# Mutations in a minibinder against a putative quinol monooxygenase

The target is a putative quinol monooxygenase from Terribacillus saccharophilus.

Target sequence: MITILATLSAKEGKQDQLRKVLTNVVAPSRSEEGCMLYAVHESGERDGTFVFFEKWIDDAAFQTHLETEHYKAYRELSAPYLASREVKRLYDISDS

Starting binder sequence: SNNKMSFSELRDYFESAGPKNYTSKAGIEFYFNVLKSFYEDDIEGVDFDGLSEEEKKEYIELKAFAEKILKKLEEELKKFQ

Co-folded model of the target and the binder:
Amino acid sequence: MITILATLSAKEGKQDQLRKVLTNVVAPSRSEEGCMLYAVHESGERDGTFVFFEKWIDDAAFQTHLETEHYKAYRELSAPYLASREVKRLYDISDS
Amino acid sequence: SNNKMSFSELRDYFESAGPKNYTSKAGIEFYFNVLKSFYEDDIEGVDFDGLSEEEKKEYIELKAFAEKILKKLEEELKKFQ
């Protein structure tokens, strides 16, 4: 299982535009066969920070996600509003 | 605080979707839903009477263009039923 934490920061004054793009990528991503969890959160400080938390059954499923039309469109349509984007691959150490 | 998109930025945003060859229902739905959100908030939400005469001309053209793009996406989506 692959766990992804993606942290996106909006350009100053562009958080509303970014939010519109990010919220709309959730449903098509959740419909992908290898998607175990897909959620986007906004920082409680409302400072234009958004966090995706994702779980994919394996690396092949995650690579397939990166090749989908809706993922590529999300990257294109969000780019004008982004100040930064950082992606981390995480491993669950709770029960192993 | 809240920086609304200019009409030029909105036109560019809608134009980016217009000429694409869509290959999936999910892709078309994503583009449609995002553009529909911008249409509702940033085009239909504009106070038309508060615009200059030049801005009114730009708005009318933008609104018609955005509606054409949204209609095209709806038509493309029907092809995947």

All structures and outcomes here are computed predictions about the binding interface, not measurements.

Variant 1. The starting binder is the first template, meaning the best design so far. Glutamate in place of its Asn2, aspartate in place of Glu9, arginine in place of Lys20 and methionine in place of Phe38 are together predicted to weaken binding greatly. In the template, binder Phe38 rests against target Gln17, Lys20 and Tyr81, and binder Lys20 forms a salt bridge with target Glu76. The variant has no reliable binding pose, so loss of the aromatic ring is only one possible cause.

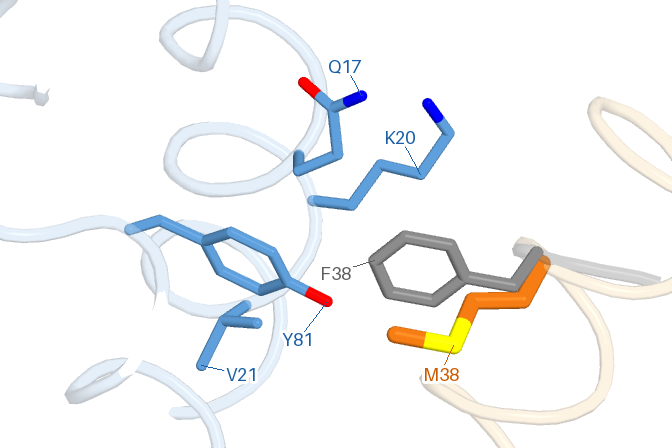
Methionine in place of binder Phe38, overlaid on the template's pose, with the old side chain gray, the new one orange, and target Gln17, Lys20, Val21 and Tyr81 blue. Each close-up shows one of several predicted models, with close polar atoms joined by dashes; the text counts only contacts that most of the models share.

Variant 2. With alanine in place of Ser37, predicted binding is far weaker than for the template. Ser37, in the binder's second helix, lies against target Lys20, and the alanine variant cannot be placed on the target with confidence. Only a hydroxyl is removed, which suggests that a polar group matters here, although the original contact does not explain so large a loss.

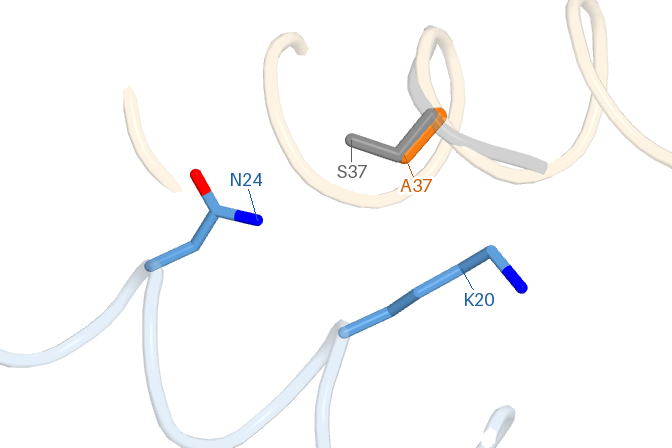
Alanine in place of binder Ser37, with target Lys20 and Asn24.

Variant 3. The interaction made with glutamine in place of Asn2 and histidine in place of Asn33 is predicted to lose much of the template's strength. Binder Asn2, in the N-terminal loop, only grazes target Gly13 and Asp16, and binder Asn33, in the second helix, just reaches target Asn24. No dependable pose emerges, and such faint contacts do not explain why.

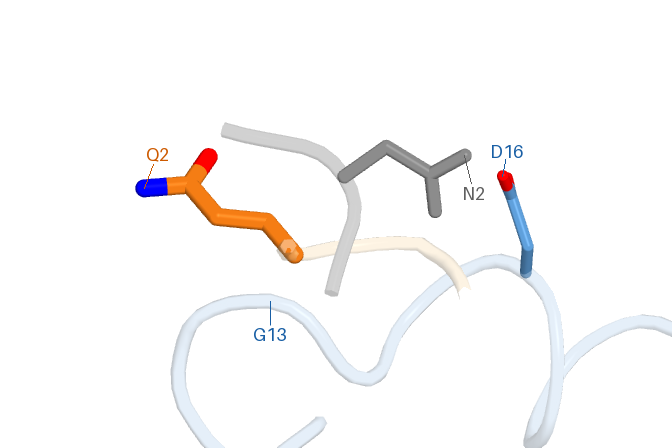
Glutamine in place of binder Asn2, with target Gly13 and Asp16.

Variant 4. Swapped into the template, aspartate in place of Asn3 boosts predicted binding. This binder loop residue keeps its backbone hydrogen bonds to target Gly13 and Gln17 and now also packs against Gly13. Its neighbor, binder Asn2, gains hydrogen bonds to target Gln17 and the backbone of target Gln15 and Asp16, so the benefit may come from a better seated loop. This variant becomes the template.

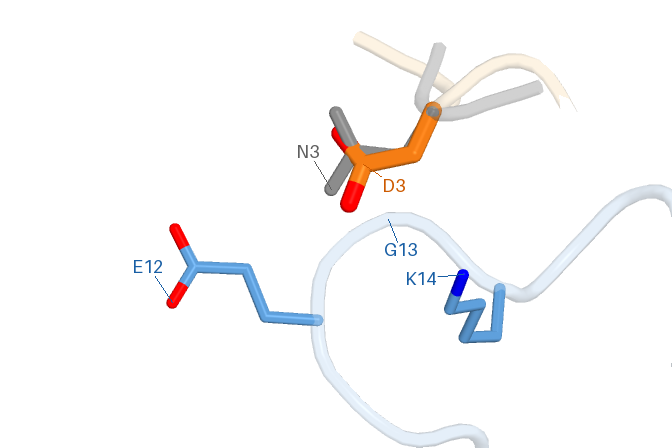
Aspartate in place of binder Asn3, with target Glu12, Gly13 and Lys14.

Variant 5. Asparagine in place of Asp3, glutamate in place of Lys20, proline in place of Ser24 and leucine in place of Ala26 leave a far weaker predicted binder, with no trustworthy pose. In the template, binder Lys20 pairs with target Glu76, and binder Ser24 hydrogen bonds to target Glu69 through both backbone and side chain. Glutamate would bring like charges together, and proline has neither a backbone NH nor a hydroxyl. Either could hurt, but this variant does not separate the mutations.

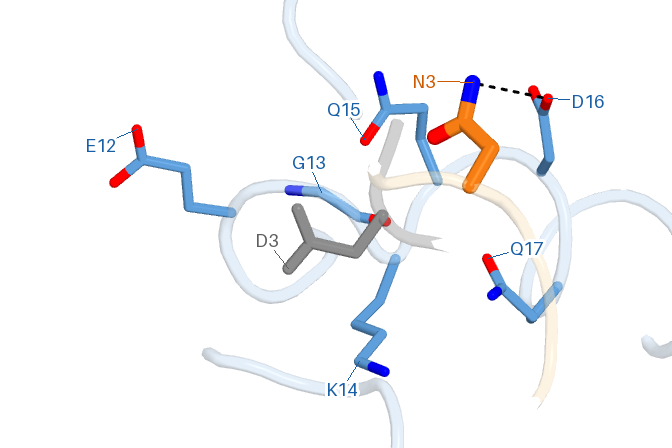
Asparagine in place of binder Asp3, with the target stretch from Glu12 to Gln17.

Variant 6. In the computational screen, asparagine in place of Ala26 is predicted to weaken binding. The alanine, in the binder's second helix, hardly reaches target Pro28 and His70. Asparagine packs against both and hydrogen bonds to target Ser31, so the contacts do not account for the loss. One possibility is that they fail to repay the cost of stripping water from the amide in this template.

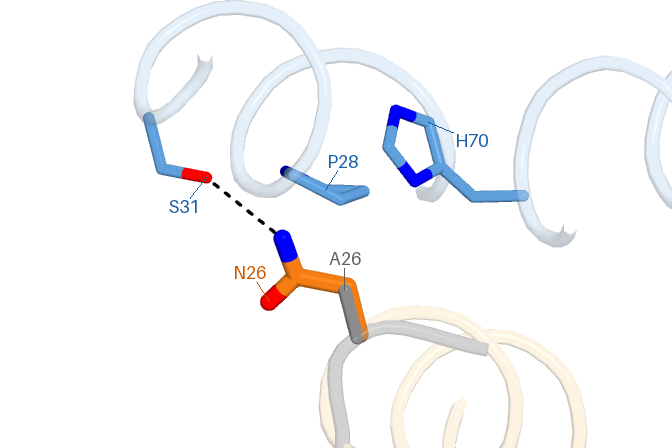
Asparagine in place of binder Ala26, with target Pro28, Ser31 and His70.

Variant 7. With tyrosine in place of Phe32, modelled binding is weaker than for the template. Neither ring makes lasting contact with the target from this position in the binder's second helix. The effect of the added hydroxyl is presumably indirect, perhaps through the binder's own packing.

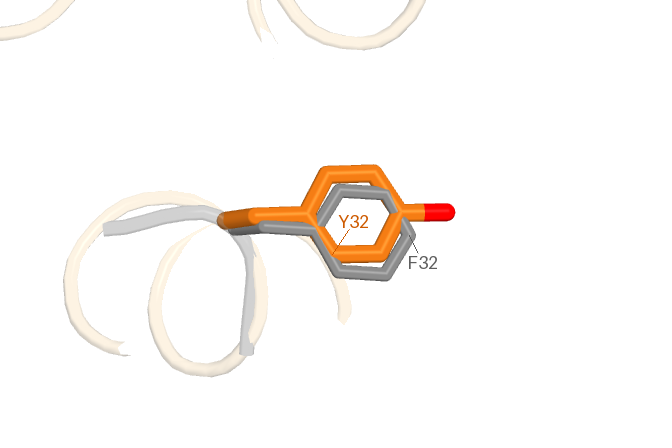
Tyrosine in place of binder Phe32, with no target residue near enough to be drawn.

Variant 8. The interaction made with leucine in place of Asn2, arginine in place of Tyr13, serine in place of Phe30 and tyrosine in place of Phe38 loses a great deal of predicted strength. Binder Phe30 spans target Asn24, Val25, His70, Ala73, Tyr74 and Leu77, whereas serine offers only packing against His70 and a backbone hydrogen bond to Asn24. The other new side chains merely brush the target, and the hydrogen bonds of binder Asn2 and Tyr13 disappear. A new salt bridge from binder Glu9 to target Lys14 does not compensate. Removing the broad nonpolar contact of binder Phe30 is a likely contributor, though it is not tested alone.

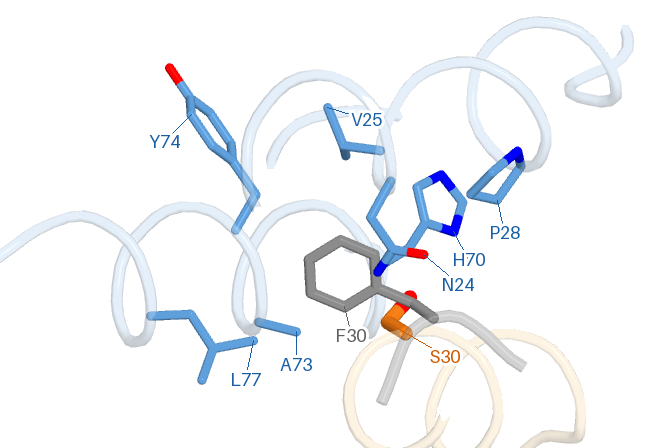
Serine in place of binder Phe30, with target Asn24, Val25, His70, Ala73, Tyr74 and Leu77.

Variant 9. Introduced into the template together, serine in place of Asp3, glycine in place of Asn21, tryptophan in place of Ala26 and leucine in place of Asp41 severely impair predicted binding. Leucine cannot reproduce the salt bridge from binder Asp41 to target Lys20, and tryptophan may be too bulky beside target Pro28 and His70. Both explanations are tentative, since the variant's position on the target is uncertain.

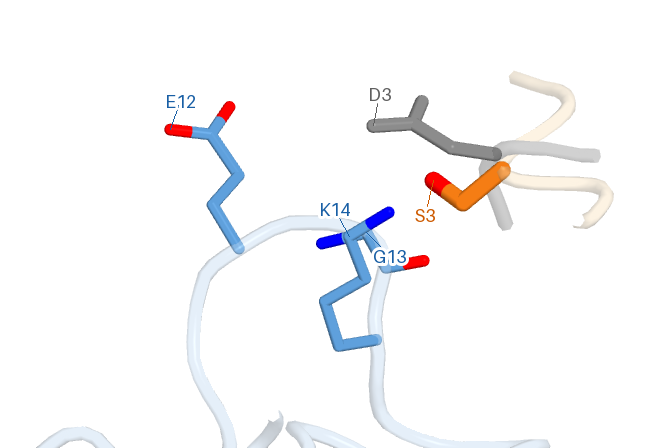
Serine in place of binder Asp3, overlaid on the template's pose, with target Glu12, Gly13 and Lys14.

Variant 10. Asparagine in place of Asp3 and leucine in place of Tyr13 leave a stronger predicted binder. Binder Asn3 keeps the aspartate's contacts with target Gly13 and Gln17. In the first helix, binder Tyr13 packs against target Leu77 and Tyr81 and hydrogen bonds to the Leu77 backbone, while leucine only skims them. Binder Glu9, however, gains a salt bridge to target Lys14, perhaps because the helix settles differently. Since position 3 reverts, Leu13 is the only difference from the starting binder, which isolates it as beneficial in that background. This variant becomes the template.

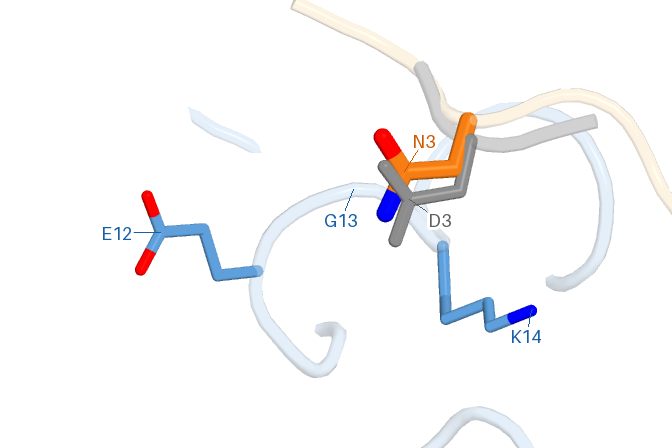
Asparagine in place of binder Asp3, with target Glu12, Gly13 and Lys14.

Variant 11. Glutamate in place of binder Lys20 is predicted to weaken binding. The lysine reaches from a loop to form a salt bridge with target Glu76, whereas glutamate finds no stable partner. This acidic part of the target appears to prefer a positive charge opposite it.

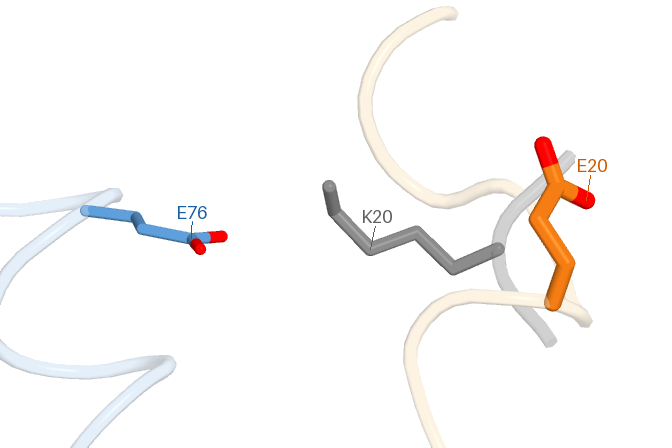
Glutamate in place of binder Lys20, with target Glu76.

Variant 12. With glutamate in place of both Lys4 and Lys20, methionine in place of Glu9 and threonine in place of Asp42, computed binding is far weaker than for the template. Binder Glu9, Lys20 and Asp42 form salt bridges with target Lys14, Glu76 and Lys20, respectively, and none of their replacements has the charge to do so. No reliable pose is found. Lost charge pairing is a plausible cause, though only the mutation at binder position 20 has been tested alone.

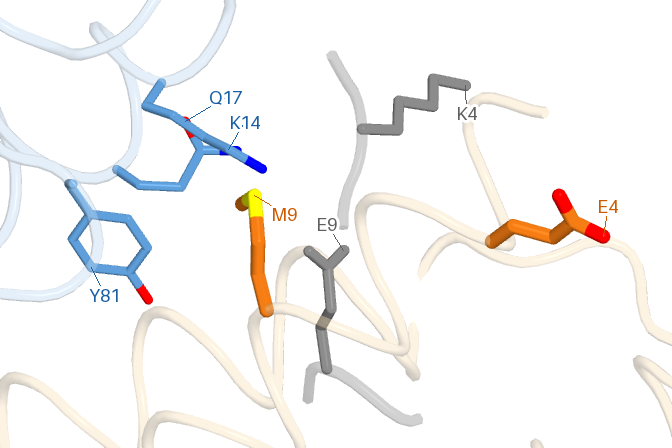
Methionine in place of binder Glu9 and glutamate in place of binder Lys4, with target Lys14, Gln17 and Tyr81.

Variant 13. The interaction made with aspartate in place of Glu9 and isoleucine in place of Val34 is predicted to fall far below the template's strength. Binder Glu9 pairs with target Lys14, and binder Val34 fits among target Val21, Asn24 and Leu77. The shorter acid may not reach its partner, or isoleucine may crowd a snug site. Without a dependable pose, neither idea can be checked.

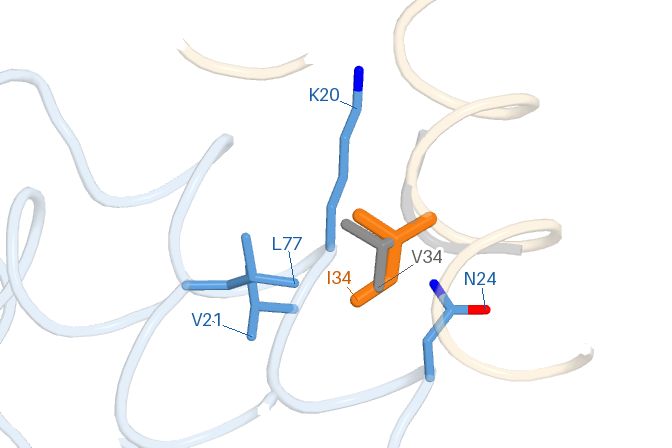
Isoleucine in place of binder Val34, with target Lys20, Val21, Asn24 and Leu77.

Variant 14. Swapped into the template, glutamate in place of Ser37 does not appreciably alter predicted binding. Like the serine in this template, it lies against target Lys20 and hydrogen bonds to target Asn24, although binder Asn2 loses its hydrogen bonds. Together with the alanine result, this suggests that hydrogen bonding matters more than size at binder position 37. The template keeps serine.

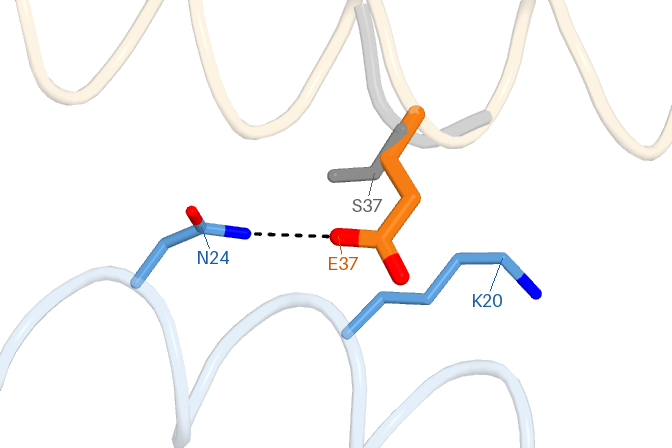
Glutamate in place of binder Ser37, with target Lys20 and Asn24.

Variant 15. Isoleucine in place of Met5 and glutamine in place of Tyr22 leave a weaker predicted binder. Both binder loop positions keep their partners, target Gln17 and Glu69 respectively. Binder Asn2, however, loses its packing against target Gln15 and its hydrogen bonds to the backbone of target Gln15 and Asp16. A shifted N-terminal loop may be responsible, but neither mutation can be singled out.

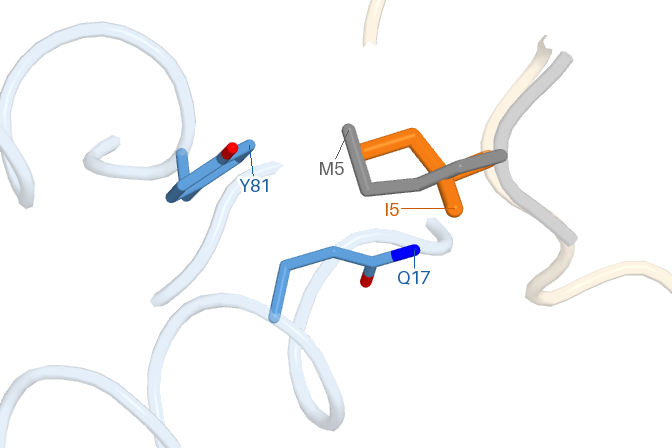
Isoleucine in place of binder Met5, with target Gln17 and Tyr81.

Variant 16. Aspartate in place of both Glu9 and Asn33, glutamine in place of Gly27 and leucine in place of Phe38 are predicted to weaken binding sharply, leaving the pose unresolved. Binder Gly27 lies close to target Glu69 and His70, where a long side chain may not fit. Leucine may also cover target Gln17, Lys20 and Tyr81 less well than the ring does, and shortening binder Glu9 may strain its bridge to target Lys14.

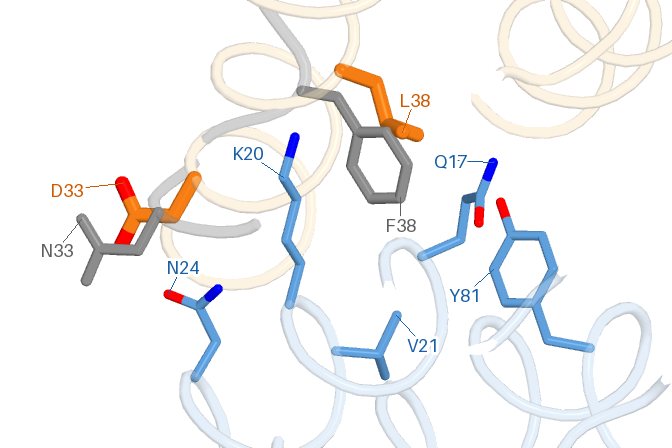
Leucine in place of binder Phe38 and aspartate in place of binder Asn33, with target Gln17, Lys20, Val21, Asn24 and Tyr81.

Variant 17. With alanine in place of both Lys4 and Leu35, threonine in place of Ser24 and asparagine in place of Ala26, predicted binding is stronger than for the template. Neither new alanine makes steady contact with the target. Binder Thr24 preserves the hydrogen bonds to target Glu69, and binder Asn26 packs against target Pro28 and His70 and hydrogen bonds to target Ser31. Binder Phe38 gains contact with target Val21, while binder Asn2 loses hydrogen bonds to target Gln15 and Gln17. Asn26 makes the same contacts in variant 6, where it is unfavorable, so the gain probably depends on the other mutations or the changed template. All four mutations are kept.

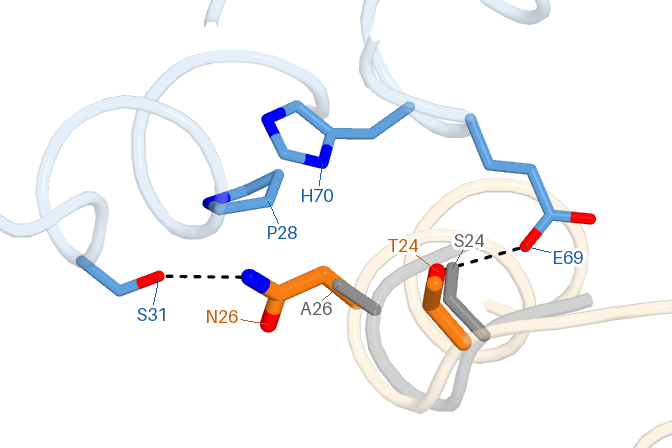
Asparagine in place of binder Ala26 and threonine in place of binder Ser24, with target Pro28, Ser31, Glu69 and His70.

Variant 17 is the best design overall, with a confidently modelled interface and far stronger predicted binding than the starting binder. It differs from the start by carrying Ala4, Leu13, Thr24, Asn26 and Ala35.

Final binder sequence: SNNAMSFSELRDLFESAGPKNYTTKNGIEFYFNVAKSFYEDDIEGVDFDGLSEEEKKEYIELKAFAEKILKKLEEELKKFQ

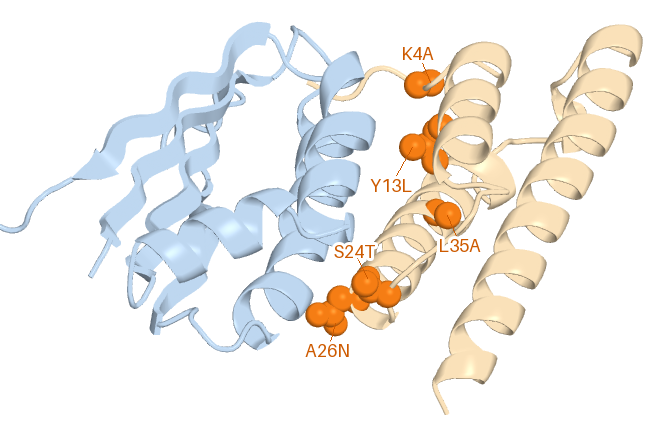
The whole final complex, with the target pale blue, the binder pale orange and the side chains that differ from the start as orange spheres.

The predictions favor a nonpolar face on the binder's second helix, where Phe30, Tyr31, Val34 and Phe38 cover target Val21, Val25, Ala73, Tyr74, Leu77 and Tyr81. Around it they favor complementary charges: binder Glu9 opposite target Lys14, binder Lys20 opposite target Glu76, and binder Asp41 and Asp42 opposite target Lys20. They also favor serine or threonine at binder position 24 for target Glu69, a hydrogen bonding side chain at binder position 37, leucine over tyrosine at binder position 13, and an N-terminal loop seated along target Gly13 to Gln17.

On the evidence of single mutations, the predictions disfavor Glu20, Tyr32 and Ala37 in the binder, and they accept Asn26 only alongside other changes. Replacing binder Phe30, Val34, Phe38 or Glu9 also looks risky, since every variant that does so has much weaker predicted binding, although each carries other mutations too.